# Nanobody mutations against YaaA

The target was the S4 domain-containing protein YaaA from a Bacillota bacterium.

Target sequence: MSKEVKNIIIHTDYITLGQLLKFADVVMEGGEAKAYLASSKILVNGIEENRRGKKIRSGDTIELPEMVIQISHQ

Starting nanobody, numbered sequentially: QVQLQESGGGLVQAGGSLRLSCAASGSLSGDYTIGWYRQAPGKQRELLASISNGGQINYADSVKDRFTISRDNAKNTVYLQINSLKPEDTAVYYCNSKLLISGSSIREYWGQGTQVTVSS

All structures and binding changes here came from computational prediction, not measurement.

## CDR3 and CDR1 against the target's loop and helix

The first candidate carried G103S in CDR3, where the glycine made a backbone-to-backbone hydrogen bond with target T16. It ranked lower than the parent sequence. No reliable binding mode emerged, perhaps because close backbone pairing left little room for a side chain.

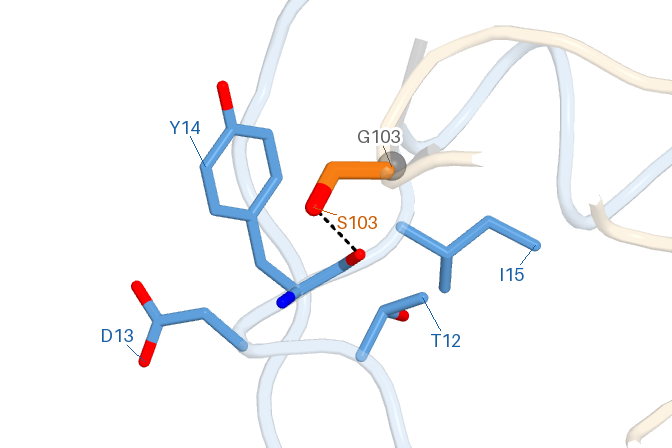
G103S near target T12, D13, Y14 and I15, with the old side chain gray, the new one orange and target residues blue. These views use one predicted model apiece and draw its polar contacts as dashes; the text goes by what most predictions agree on, which may be fewer bonds.

In CDR1, T33K replaced a threonine that hydrogen-bonded to the backbone of target F23. Predicted affinity was essentially unchanged. The lysine kept that bond, lay against F23 and formed a salt bridge with target D25, while binder Q56 lost contact with target K6. Gains and losses may have cancelled.

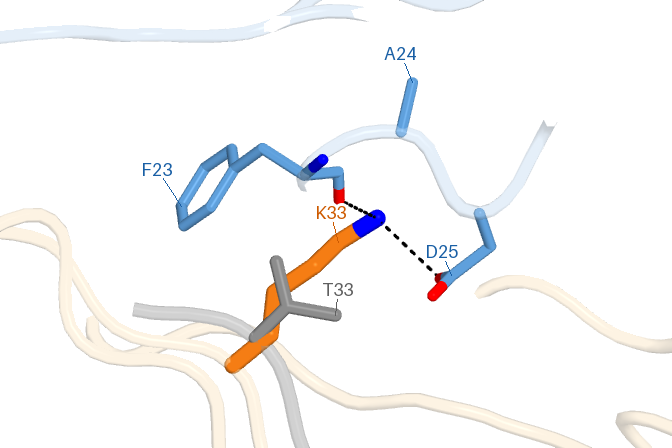
T33K beside target F23, A24 and D25.

L100F altered a CDR3 leucine nestled among target I10, T12, I15 and F23. It was predicted to be severely damaging. The complex could not be modelled with confidence, suggesting that this largely hydrophobic patch could not accommodate a bigger, rigid ring.

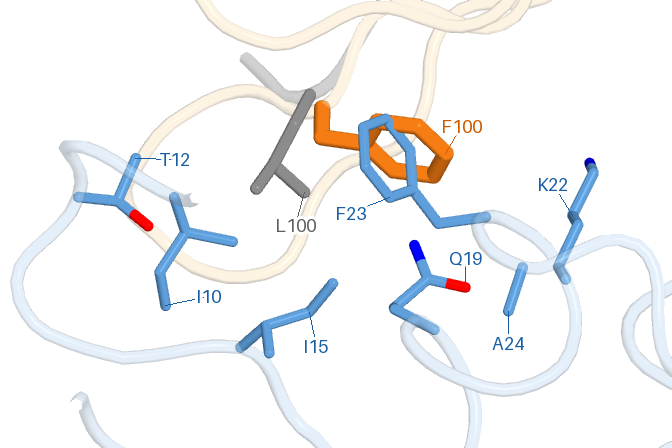
L100F, overlaid on the parent's pose, among target I10, T12, I15, Q19, K22, F23 and A24.

G103A added a methyl group to the glycine paired with target T16. Predicted affinity fell steeply. Again there was no dependable pose, consistent with a need for glycine's small size or backbone flexibility.

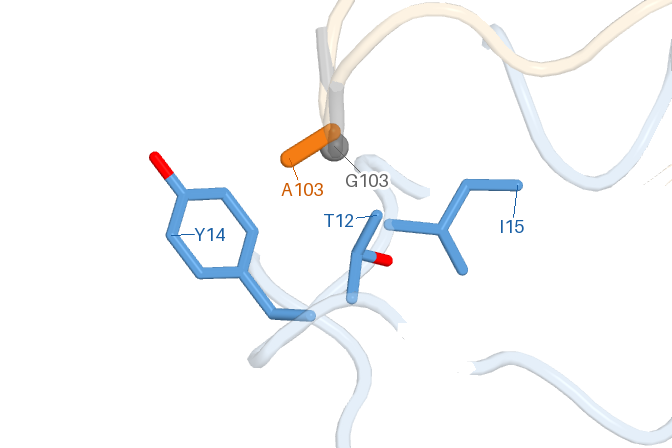
G103A near target T12, Y14 and I15.

Y32L exchanged a CDR1 tyrosine that only grazed target F23. The mutation was predicted to be tolerated. The leucine made no lasting contact and binder T33 lost its hydrogen bond to F23, so neither interaction seemed essential. The starting sequence remained the parent.

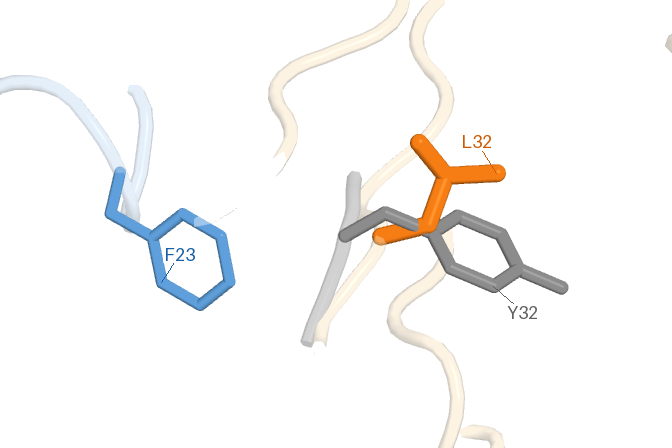
Y32L near target F23.

## CDR2 and the CDR3 tip

The next candidate paired Q56M, at a CDR2 glutamine resting on target K6, with G103A, at the glycine bonded to target T16. The modelled interface deteriorated. M56 touched target K6 and I8, binder I57 gained a backbone hydrogen bond to K6, and A103 kept the T16 bond while touching target Y14. The loss was milder than with G103A alone, so the methionine may have compensated in part.

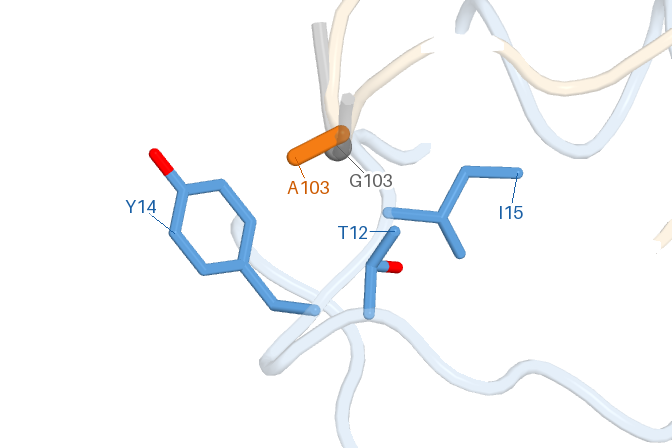
G103A, in the double mutant, near target T12, Y14 and I15.

S104D and I106P came together in CDR3. The serine's backbone had hydrogen-bonded to target Q19, and the isoleucine had covered Q19, K22 and F23 on the target's helix. This candidate ranked far lower, and its placement was uncertain. Proline could have distorted the loop, or the new charge could have been unwelcome, but the effects could not be separated.

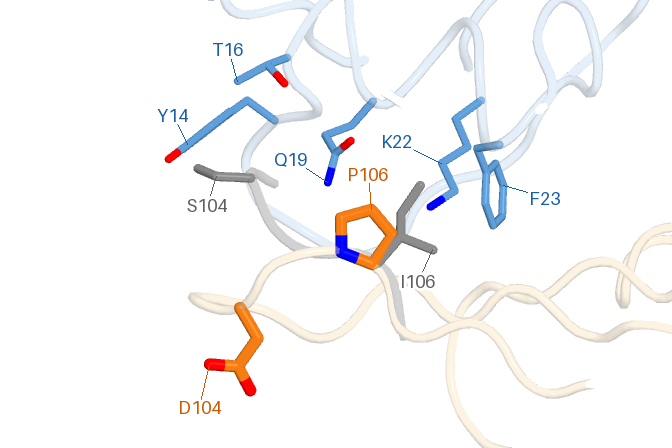
I106P and S104D, overlaid on the parent's pose, with target Y14, T16, Q19, K22 and F23.

## Around target H11 and the helix face

G30K placed a lysine in CDR1 where glycine had made no consistent target contact. It was predicted to stabilize the complex and became part of the parent sequence. The lysine leaned against target H11, probably extending the contact surface at the rim, where its charge could stay solvated.

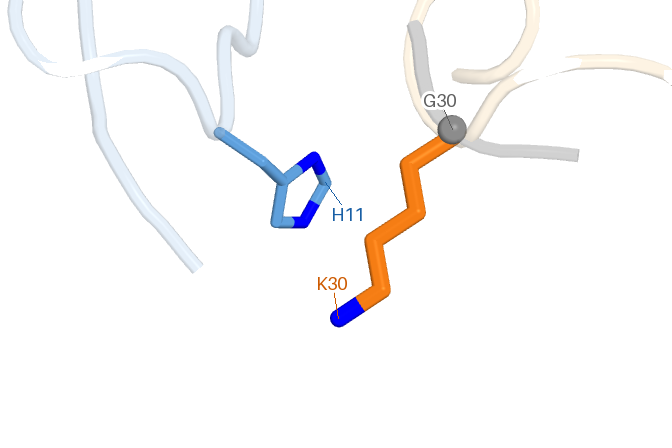
G30K beside target H11.

D31E was then combined with S102I. The CDR1 aspartate had touched target I10 and H11, hydrogen-bonding to both the backbone and side chain of H11, whereas the CDR3 serine merely brushed target T12. Predicted affinity dropped sharply, and no convincing pose was found. Disturbed H11 bonds were a plausible cause, though this pair alone could not establish that.

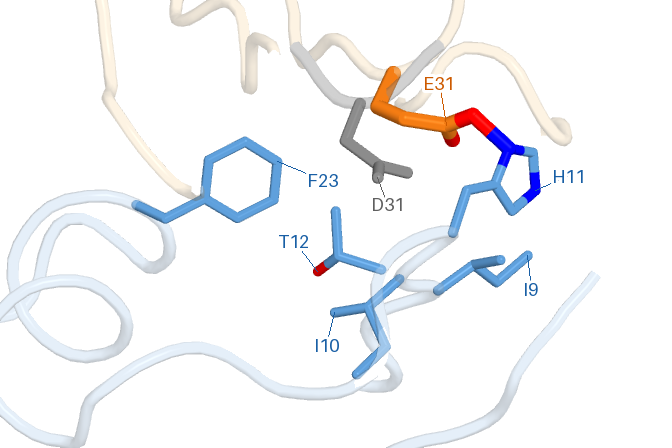
D31E, in the double mutant, with target I9, I10, H11, T12 and F23.

S104T changed a serine that, in this parent, only skimmed target Y14, T16 and Q19. The candidate ranked about level and was not retained. The threonine rested on Y14 and its backbone hydrogen-bonded to Q19, contacts apparently too modest to matter here.

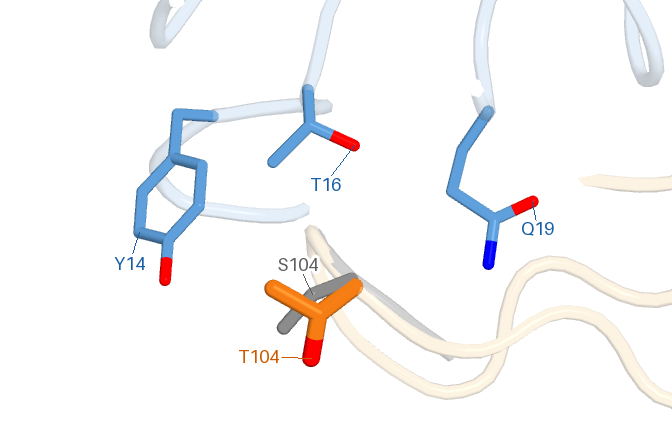
S104T with target Y14, T16 and Q19.

Another candidate joined N58H to I106M. The CDR2 asparagine had lain against target K6 and hydrogen-bonded to it and to the backbone of target A24, while the isoleucine covered target Q19, K22 and F23. Together they were predicted to be damaging. M106 kept the same partners, but H58 traded both bonds for one to target E4, and binder Q56 lost its hold on target K6 and N7. That rearrangement may have outweighed new framework contacts with target D25 and M28, although neither mutation was tested alone.

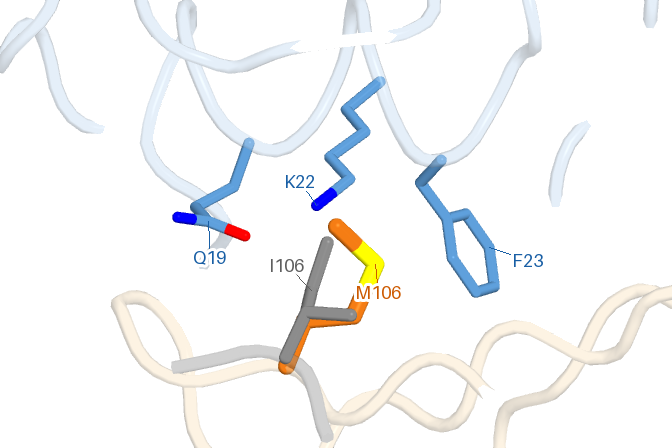
I106M against target Q19, K22 and F23.

D31S shortened and neutralized the aspartate bonded to target H11. The modelled interface deteriorated badly. No trustworthy pose remained, suggesting that a small hydroxyl could not replace the carboxylate's hydrogen bonds.

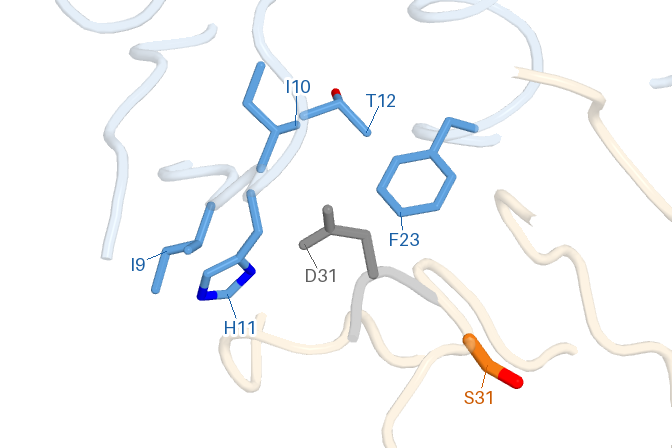
D31S, overlaid on the parent's pose, with target I9, I10, H11, T12 and F23.

K98R altered a CDR3 lysine that formed a salt bridge with target D25, lay along target K22 and hydrogen-bonded to its backbone. Predicted affinity fell. Arginine preserved both polar interactions but lost the packing against K22, so shape seemed to count as well as charge.

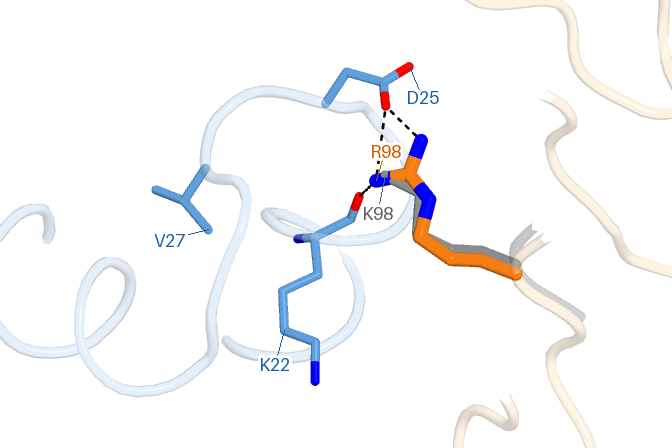
K98R with target K22, D25 and V27.

G103L put a bulky side chain on the glycine paired with target T16. It was predicted to destabilize the complex greatly. The leucine made no persistent contact, and binder S104 bonded to the T16 backbone instead. The loop had apparently shifted to make room, in keeping with the poor showing of serine and alanine here.

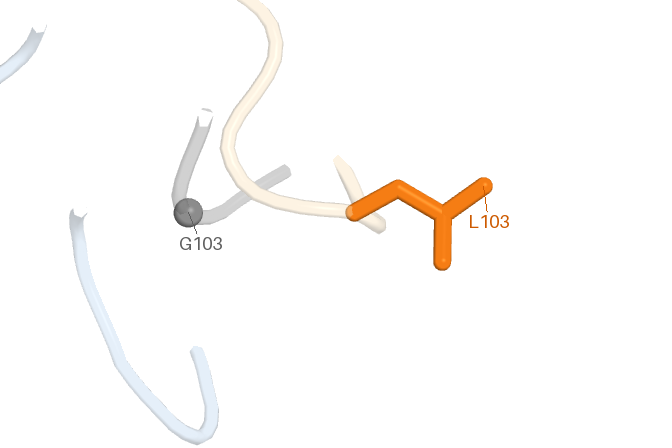
G103L, with the old binder overlaid on the new pose and no target residue close enough to draw.

D31E, on its own, lengthened the aspartate bonded to target H11 by one methylene. It ranked much lower. The glutamate touched target I9, I10 and H11 but made neither hydrogen bond, and binder L100 lost contact with target T12. Taken with D31S, this suggested that the site needed a carboxylate at exactly aspartate's reach.

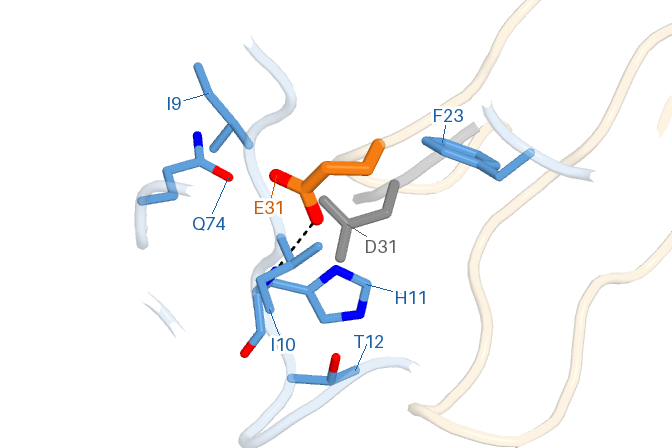
D31E with target I9, I10, H11, T12, F23 and Q74.

## Target F23, K22 and their neighbours

T33V swapped a hydroxyl for a methyl on the threonine bonded to the backbone of target F23. The mutation was predicted to be advantageous and joined G30K in the parent sequence. Valine gave up the hydrogen bond and packed against F23. A compact nonpolar group probably suited this aromatic neighbour better than threonine or the long, charged lysine.

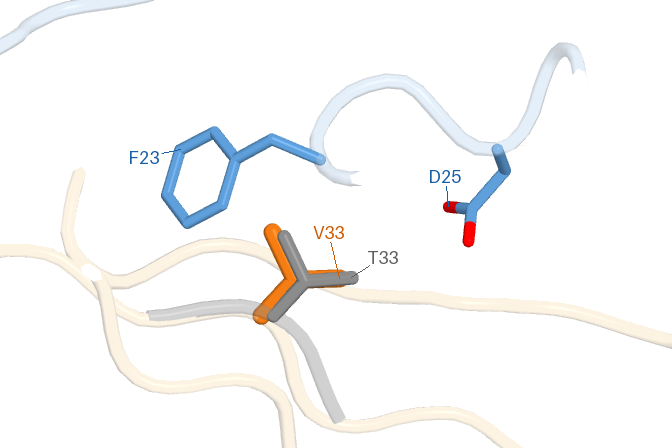
T33V beside target F23 and D25.

E108P replaced a CDR3 glutamate that formed a salt bridge with target K22 but also sat near the like-charged target E29. The candidate ranked lower. Proline made no stable target contact, and binder K98 no longer lay along K22. The constrained backbone may have disturbed the base of the loop.

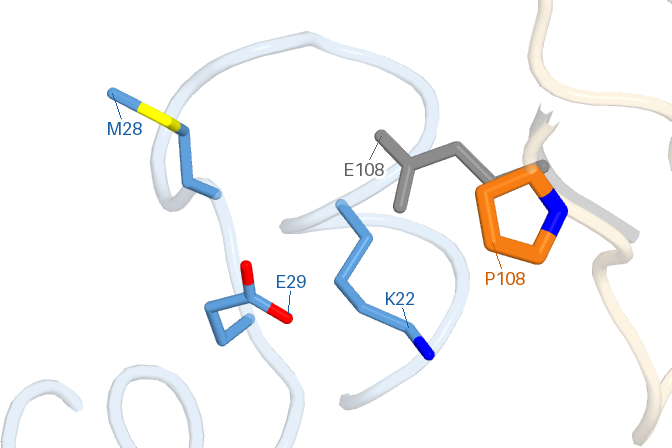
E108P near target K22, M28 and E29.

S104T was next combined with E108T, changing the serine whose backbone bonded to target Q19 and the glutamate near target K22 and E29. The modelled interface improved, and both mutations were kept. T104 retained the Q19 bond and added contact with target Y14, while T108 hardly reached K22. Relieving repulsion from E29 without proline's constraint may have helped. However, S104T had been neutral only in an earlier parent and E108T was never tried alone, so the credit belonged to the pair.

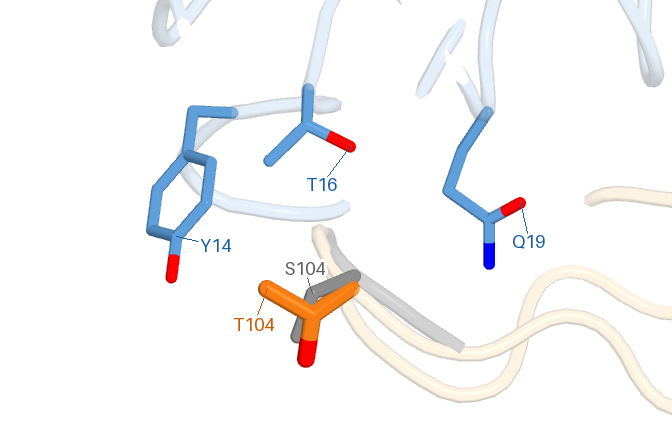
S104T with target Y14, T16 and Q19.

V33A and I106K changed two residues lying against target F23, the isoleucine also touching target Q19 and K22. Predicted affinity fell heavily, and the pair was discarded. No pose could be assigned with confidence. Lost hydrophobic cover on F23, or a positive charge beside K22, could each have contributed.

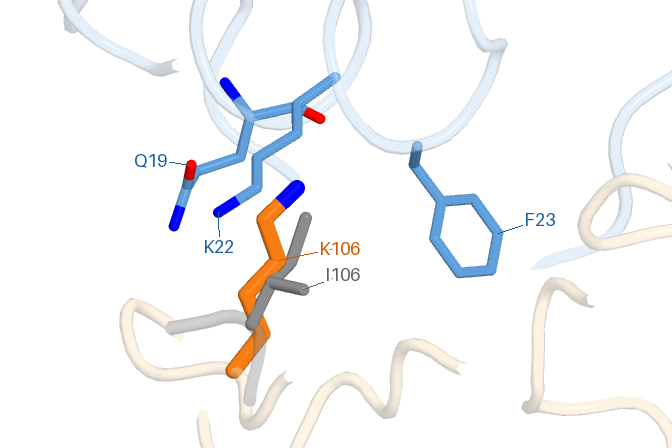
I106K, overlaid on the parent's pose, with target Q19, K22 and F23.

## The whole interface

The best design carried G30K, T33V, S104T and E108T. It ranked far higher than the start, with a moderately confident predicted interface.

Final sequence: QVQLQESGGGLVQAGGSLRLSCAASGSLSKDYVIGWYRQAPGKQRELLASISNGGQINYADSVKDRFTISRDNAKNTVYLQINSLKPEDTAVYYCNSKLLISGTSIRTYWGQGTQVTVSS

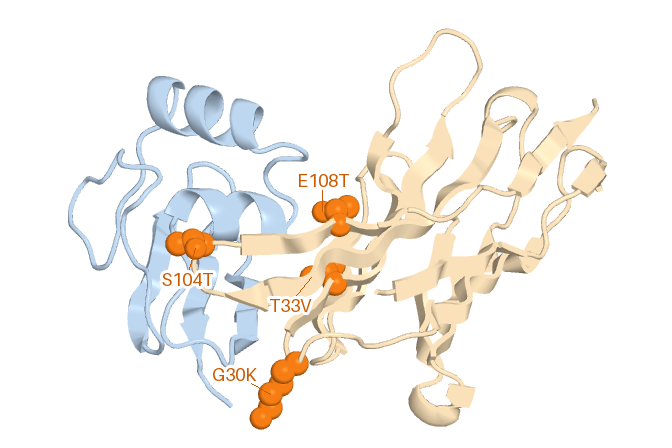
The final complex, with the target pale blue, the binder pale orange and side chains that differ from the start as orange spheres.

The predictions favored nonaromatic hydrophobic side chains around target F23: valine at binder position 33, leucine at 100 and isoleucine at 106, although 106 was only ever changed in pairs. They also favored precise polar partners, with binder D31 bonding to target H11, binder K98 pairing with target D25, and binder G103 meeting the backbone of target T16. Binder Y37, L47 and S50 supported the interface at target M28 and D25 but were never varied.

The edges offered more freedom, favoring lysine at binder position 30 against target H11 and threonines together at 104 and 108, even without the salt bridge to target K22. The predictions argued against any side chain at 103, a ring at 100, a longer or shorter residue at 31, arginine at 98, and proline in the CDR3 positions tried.